# Nanobody substitutions against a Bacteroidales thioredoxin

The target is thiol reductase thioredoxin from Bacteroidales.

Target sequence: MESSIKFTPESWEHFVTQNDAVLLYLYNTGCDICNTLRPKVKALVEQKFPKIKLVIINATDNLEFAAQIRMLSVPGIILYMEGKEMFRANGLIALSDFELKIRRPYEMMFE

Starting nanobody, numbered sequentially along the chain: QVQLQESGGGLVQAGGSLRLSCAASGNIDGNAAKGWYRQAPGKEREFVAAITYGGTAAYADSVKGRFTISRDNAKNTVYLQMNSLKPEDTAVYYCASSNPQYWGQGTQVTVSS

Co-folded model of the target and the binder:
């Protein structure tokens, strides 16, 4: 889901607790690595982890939100399961390593 | 390894001012946003202010209008100007960079009544 809705810390906490699994993807418009990675993250979730709700947020337009969750670098990725952060990564993200990190919690939760 | 060195804390009376500095070293800090966080005794760290490399800033509601974050990119240093200080601003203040799992020791700010 590419959200046009701005999250506050409170509404974000509510959102991640209301959904079994959430993957947050943070980008900026001028970030070439972010723009290359974004469609690959979307395809990965859609094809291999369809029970994860993908949320894509522009970090520059949401600097306070990004700072509140302590993700000051893009691209940024955070997986939440049952309202709890499972892991995060930022900067140069190897998507194959990321897939492996999602797979084990995903299988444990949705088997 | 990212090294963050906070300085400029101290004891000040309510209504007073302090200016904090955070010098950062390492290769991940060039274009990343930087920020200030604080932790009062018995509480979790909370967001105070953040600034992008280009100078766009964001603030927690509790400090808007009183605190100003700025950066000197040539010195890889971020500043927090704290005005109109209140006792509730008492905390250890930490600087963070793009990878906030690395924190400095912090600098104590104590605001007396």
């Amino acid at each position: 889901m590419e959200s046009s809705i701005k999250f506050t810390p409170e509404s974000w906490e509510h959102f991640v607790t209301q959904n079994d699994a959430v993957l947050l993807y943070l980008y900026n418009t001028g970030c070439d690595i972010c723009n290359t990675l974004r469609p690959k993250v979307k395809a990965l979730v859609e094809q291999k982890f369809p029970k994860i709700k993908l949320v894509i947020i522009n970090a520059t337009d949401n600097l306070e939100f990004a700072a509140q969750i302590r993700m000051l670098s893009v691209p940024g990725i955070i997986l939440y399961m049952e309202g709890k952060e499972m892991f995060r990564a930022n900067g140069l993200i190897a998507l194959s390593d990321f897939e492996l990190k999602i797979r084990r919690p995903y299988e444990m939760m949705f088997e | 390894q990212v090294q963050l060195q906070e300085s400029g804390g101290g004891l000040v009376q309510a209504g007073g001012s302090l200016r904090l500095s955070c010098a950062a070293s390492g290769n991940i800090d060039g274009n990343a946003a930087k920020g200030w966080y604080r932790q009062a005794p018995g509480k979790e760290r909370e967001f105070v202010a953040a600034i992008t490399y280009g100078g766009t800033a964001a603030y927690a509601d509790s400090v808007k209008g009183r605190f100003t974050i700025s950066r000197d990119n040539a010195k890889n240093t971020v500043y927090l100007q704290m005005n109109s200080l209140k006792p509730e601003d008492t905390a250890v203040y930490y600087c963070a960079s793009s990878n906030p799992q690395y924190w400095g020791q912090g600098t104590q700010v104590t605001v007396s009544s």

All structures and binding outcomes here come from prediction, and none has been measured.

## Small side chains facing target L63 and L72

Trial 1 makes A33W+A57L. Binder A33, in CDR1, rests against target L72 and shares a backbone hydrogen bond with it, while A57, in CDR2, grazes target L63. The pair is predicted to be very harmful. No reliable complex emerges, perhaps because tryptophan is too bulky where the two backbones meet.

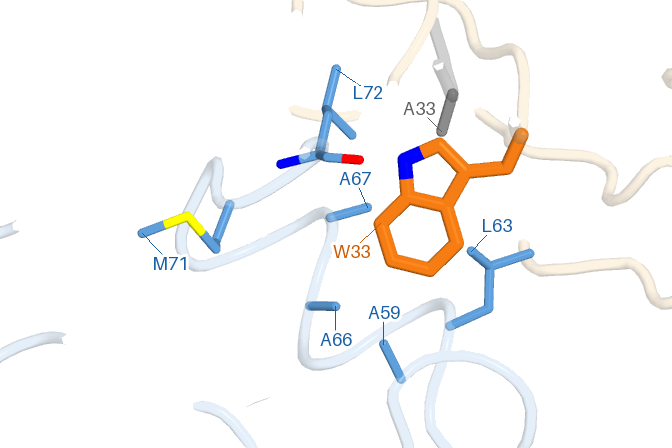
A33W near target L63, A67, M71 and L72, with the old side chain gray, the new one orange and target residues blue. These views use one predicted model apiece and draw its polar contacts as dashes; the text follows the consensus of the predictions, so the two can differ.

Trial 2 makes A50S+S97R. Binder A50, in CDR2, lies against target L63, and S97, in CDR3, brushes target L72. Predicted affinity decreases sharply. The binding mode becomes uncertain, and either a hydroxyl or a long charged side chain could be a poor match for these leucines.

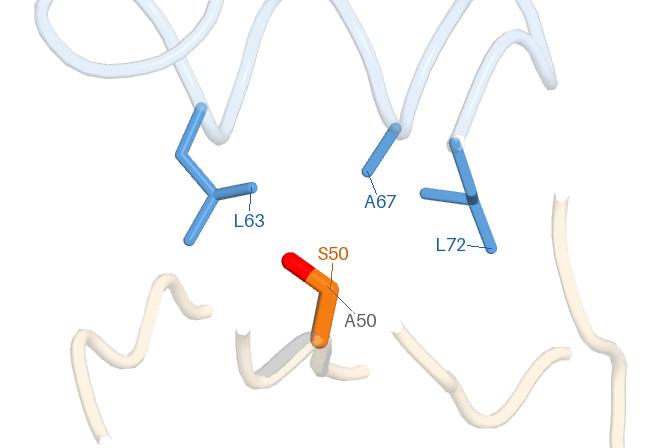
A50S, laid onto the parent's pose, with target L63, A67 and L72.

Trial 3, G35M+S97Y, changes CDR1 and CDR3 residues that both lightly touch target L72. The variant is predicted to bind much worse. It has no dependable placement, suggesting little spare room around L72.

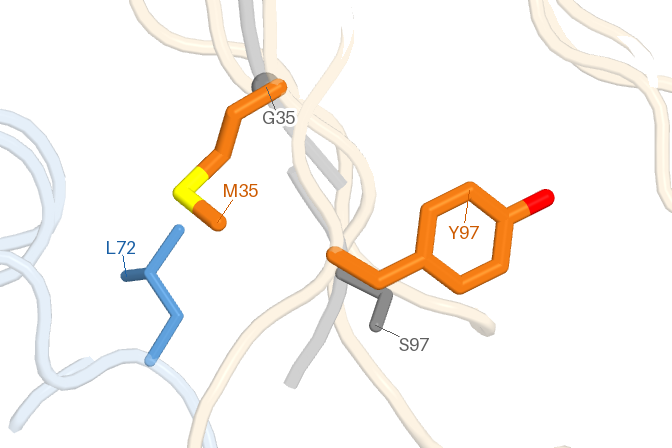
G35M and S97Y beside target L72.

## The target's 70–74 loop and the preceding helix

Trial 4 makes A57T+S98G. Binder A57 grazes target L63, and S98, in CDR3, sits against target S73. Predicted binding is greatly improved, and the variant becomes the parent sequence. T57 still only grazes L63, whereas G98 forms a backbone hydrogen bond with target L72. Losing the side chain may let CDR3 approach the target loop more closely, although neither substitution is tested alone.

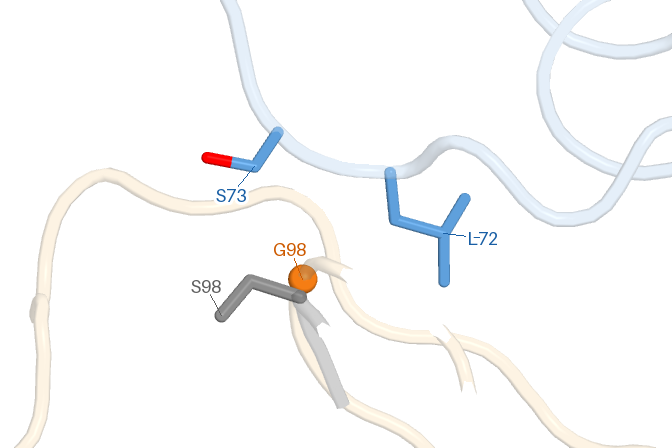
S98G with target L72 and S73.

Trial 5 makes T52L+T57P in CDR2, where T52 contacts target L63 and T57 brushes it. The result is far inferior by the score. Both new residues keep those contacts, but binder T56 loses its contact with target T60. Proline's restricted backbone or leucine's bulk may shift the loop.

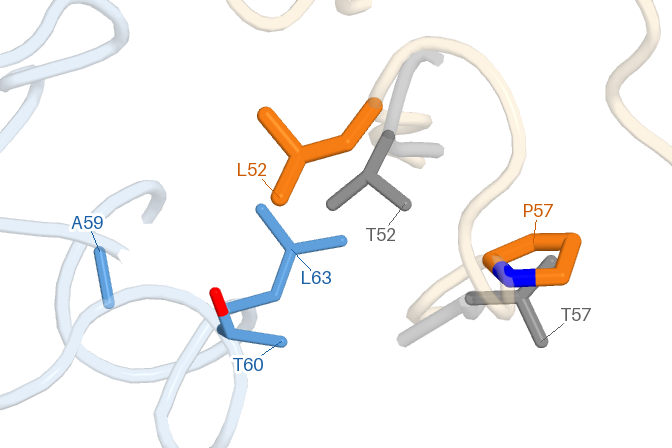
T52L and T57P with target A59, T60 and L63.

Trial 6 makes G30R+N99Y. Binder G30, in CDR1, has no persistent target contact, and N99, in CDR3, skims target R70, S73, R88 and N90. Predicted binding is essentially unchanged, so the parent stays. Y99 lies against N90 and binder Q101 gains contact with R70, while R30 finds no steady partner. These added contacts bring no apparent net benefit.

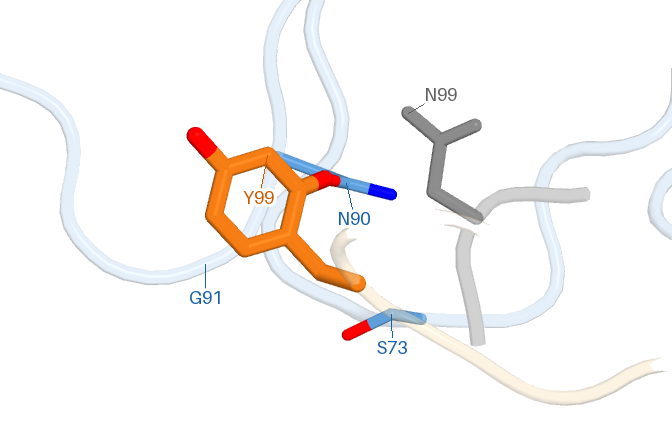
N99Y with target S73, N90 and G91, the parent laid onto the new pose.

Trial 7 makes A33K+A50L, replacing the alanine hydrogen-bonded to target L72 and the one against target L63. Predicted affinity decreases steeply. L50 reaches target L63, A67 and L72, but K33 contacts L63 instead of L72 and loses the backbone bond. Binder T56 also leaves target T60. The long lysine may disturb the backbone pairing more than added hydrophobic contact can repay.

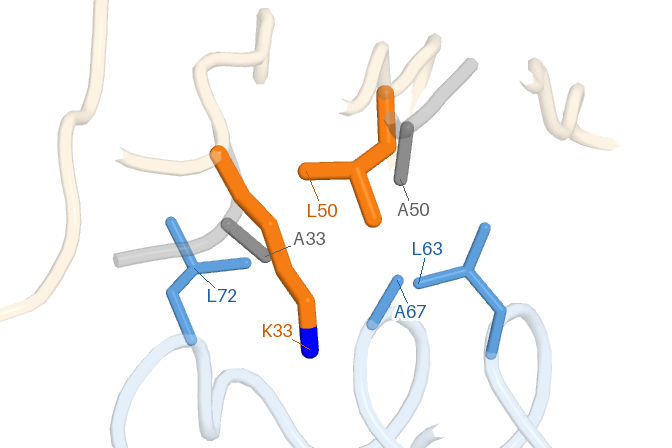
A33K and A50L with target L63, A67 and L72.

Trial 8 makes A50G+P100V. Binder A50 touches target L63, and P100, in CDR3, rests on target R70. These substitutions are predicted to be strongly harmful. The complex is no longer well defined, possibly because both loosen the backbone and glycine also removes a nonpolar contact.

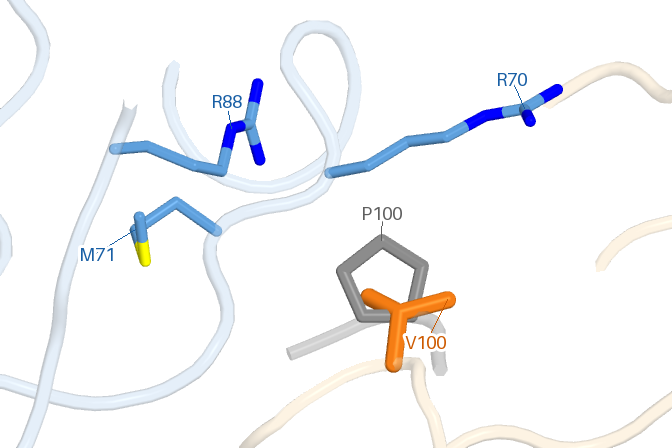
P100V, laid onto the parent's pose, with target R70, M71 and R88.

## CDR1, CDR3 and the target's 88–90 segment

Trial 9 makes K34M+N99Y. Binder K34, in CDR1, grazes target L72, and N99 skims target R70, S73, R88 and N90. The variant is predicted to bind better and is adopted as the parent sequence. Y99 now lies against target M71, R88, A89 and N90, with a hydrogen bond from its backbone to R88. Binder N31 gains contact with target C31 and V74, including a backbone hydrogen bond to V74. M34 only grazes L72, yet the same tyrosine gave no gain in trial 6, so methionine may help indirectly by settling CDR1.

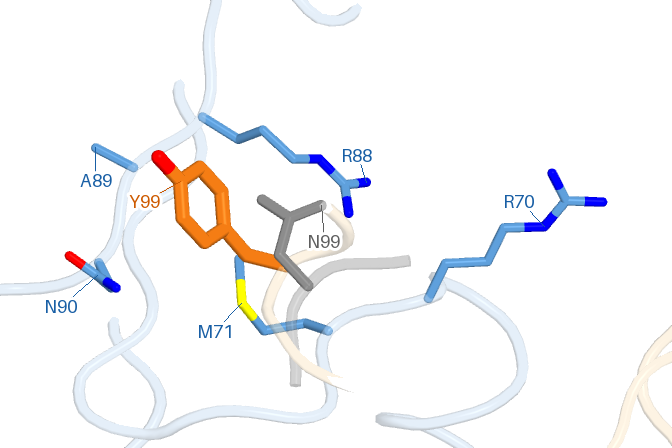
N99Y with target R70, M71, R88, A89 and N90.

Trial 10 makes Y59Q+Y99L. Binder Y59, in CDR2, brushes target E64, while Y99 covers target M71 and R88 through N90. Predicted binding is reduced. Q59 keeps the light contact, but L99 only skims target R70, M71, R88 and N90 and lacks the hydrogen bond. Leucine probably cannot span this surface as a flat aromatic ring does.

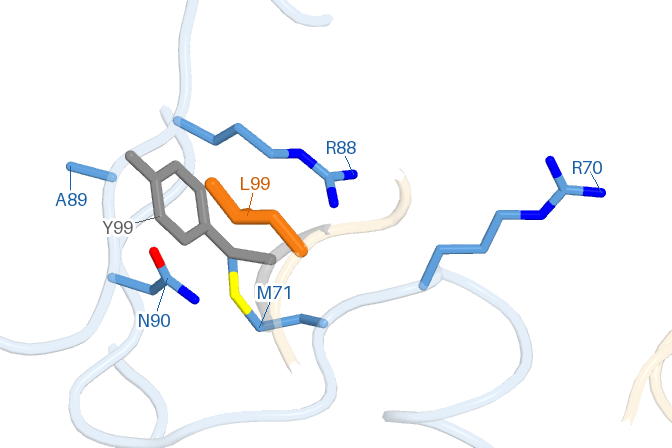
Y99L with target R70, M71, R88, A89 and N90.

Trial 11 makes G35W+P100D, where binder G35 grazes target L72 and P100 rests on target R70. The variant is far inferior by the score. It cannot be placed reliably, despite the chance of pairing aspartate with R70. Crowding at 35 or loss of the proline could be responsible, in line with trials 3 and 8.

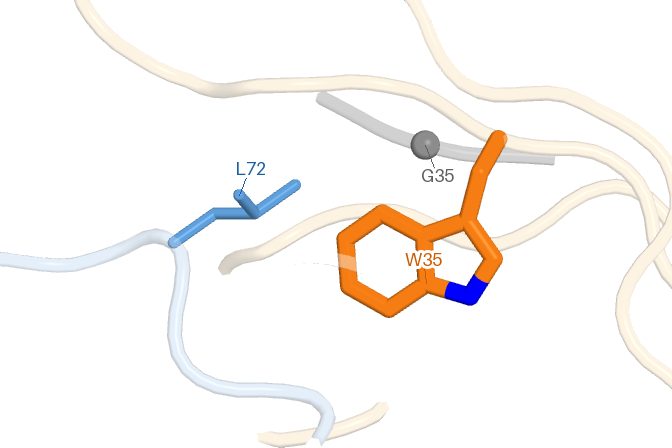
G35W beside target L72.

Trial 12 makes G98L+Y99D. In this parent, G98 has backbone hydrogen bonds with target L72 and S73, and Y99 spans target M71 and R88 through N90. Predicted affinity decreases greatly. No trustworthy complex remains. Leucine may obstruct the close backbone approach, and aspartate lacks the ring's broad surface.

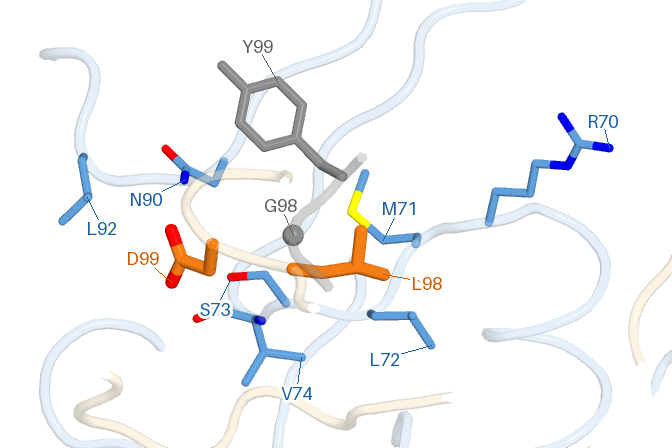
G98L and Y99D, laid onto the parent's pose, with target R70 through V74, N90 and L92.

Trial 13 makes N31I+M34K in CDR1. Binder N31 touches target C31 and V74 and bonds to the V74 backbone, while M34 grazes target L72. The pair is predicted to be harmful. I31 has no lasting contact, K34 still grazes L72, and framework Y37 loses contact with L72. Either substitution could alter the loop shape that brings position 31 to V74.

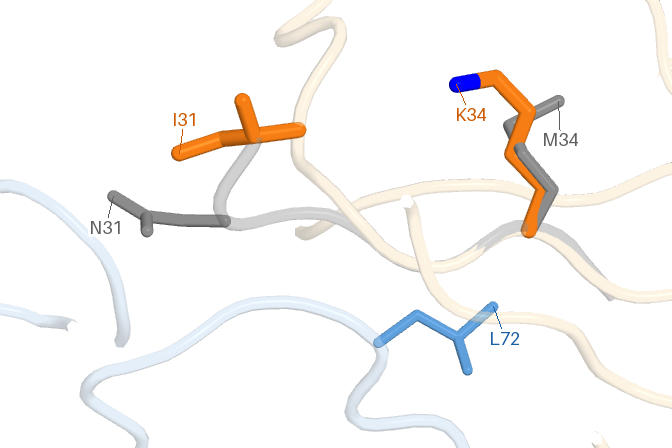
N31I and M34K with target L72, the parent laid onto the new pose.

## CDR2 on the helix and the flanking loop positions

Trial 14 makes T56V+A58W in CDR2. Binder T56 touches target T60, and A58 sits against target L63 and E64. The variant is predicted to bind far worse. Its placement is uncertain. Valine is about the size of threonine, so tryptophan crowding the helix seems the likelier cause.

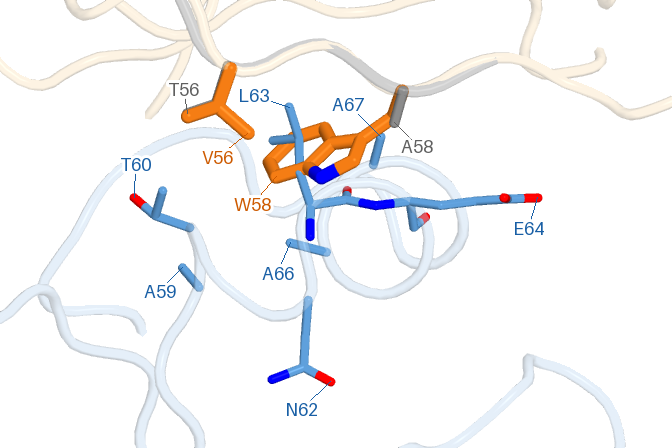
T56V and A58W, laid onto the parent's pose, with target T60, L63, E64 and neighbouring residues.

Trial 15 makes G30R+T56V, where binder G30 has no steady partner and T56 touches target T60. The pair is predicted to be harmless, though no improvement, and the parent is kept. V56 retains the T60 contact, and R30 remains unengaged. Binder A32 gains contact with target S73, while the G98 bond to target L72 and the Y99 bond to target R88 disappear. Valine's tolerance here further implicates A58W in trial 14.

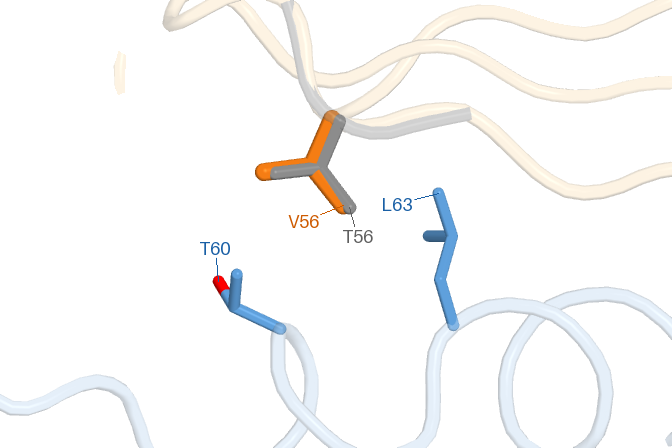
T56V with target T60 and L63.

Trial 16 makes G30R+Q101P, at CDR1 and CDR3 positions that both lack steady target contact. Predicted affinity increases, and this variant is carried forward as the parent sequence. R30 still has no partner, and P101 lightly touches target R70 and L72. Binder D29 gains a hydrogen bond to target S73, and Y99 gains one to the target R88 backbone. Binder A33 and Y37 no longer nestle against L72, and G98 loses its bond to that residue. Since G30R accompanied no gain in trials 6 and 15, stiffening of CDR3 by proline is a plausible but unproven explanation.

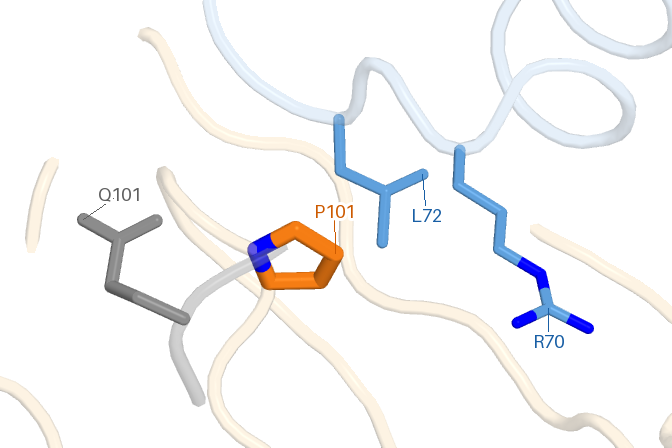
Q101P with target R70 and L72, the parent laid onto the new pose.

Trial 17 makes N31Y+A50D. Binder N31 engages target C31 and V74, and A50 touches target L63. Predicted binding is severely reduced. No well-defined complex forms. Burying a carboxylate against leucine is probably costly, and tyrosine may also disrupt the approach to V74.

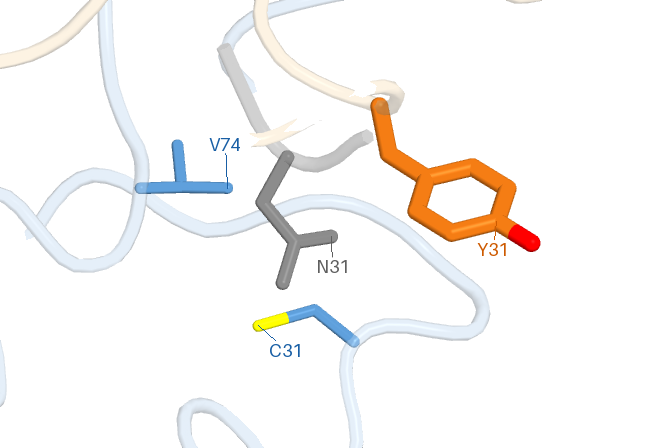
N31Y, laid onto the parent's pose, with target C31 and V74.

Trial 18 makes A50L+T52Q, changing CDR2 residues that both contact target L63. Predicted binding is about the same, so the parent stands. L50 reaches target L63, A67 and L72, while Q52 touches L63 and hydrogen-bonds to target T60. Binder P101 settles against L72, but D29 loses its bond to target S73. Gains and losses may cancel. Leucine is tolerated at 50 here, which points toward A33K as the problem in trial 7.

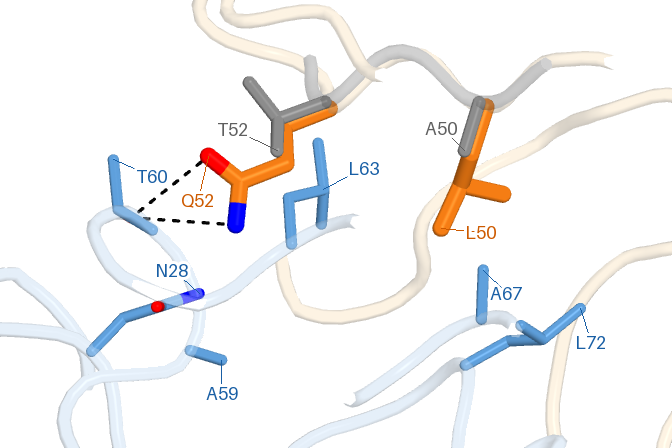
A50L and T52Q with target T60, L63, A67 and L72.

## The interface as a whole

The best design comes from trial 16 and carries G30R+K34M+A57T+S98G+N99Y+Q101P. Its modelled interface is confident, and it is predicted to bind far better than the starting nanobody.

Final sequence: QVQLQESGGGLVQAGGSLRLSCAASGNIDRNAAMGWYRQAPGKEREFVAAITYGGTTAYADSVKGRFTISRDNAKNTVYLQMNSLKPEDTAVYYCASGYPPYWGQGTQVTVSS

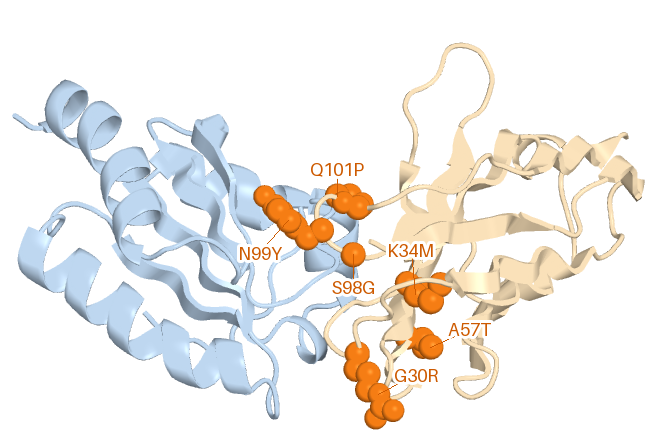
The final complex, with the target pale blue, the binder pale orange and side chains that differ from the start as orange spheres.

The predictions favor a binder that brings its backbone close to the target's 70–74 loop. Binder A33 and N31 hydrogen-bond to the backbones of target L72 and V74, and D29 bonds to S73. Small residues at binder positions 33, 35, 97 and 98 appear to permit this approach. CDR3 fares best with glycine at 98, prolines at 100 and 101, and tyrosine at 99 across target M71 and R88 through N90, accompanied by methionine at 34 in CDR1.

On the target helix, the predictions favor a nonpolar alanine or leucine at binder 50 against L63, a compact residue at 58, and threonine or valine at 56 against T60. The framework contacts go untested: binder F47 covers target E64, A67 and Q68, Y37 bonds to the A67 backbone, and Y37, R45 and W103 engage R70. Binder D61 remains near the like-charged target E64.

The features to avoid are bulk at binder 33, 35, 58, 97 or 98, serine, glycine or aspartate at 50, proline at 57, and replacement of N31, Y99 or P100. Because every trial pairs substitutions, these position-level preferences remain inferences.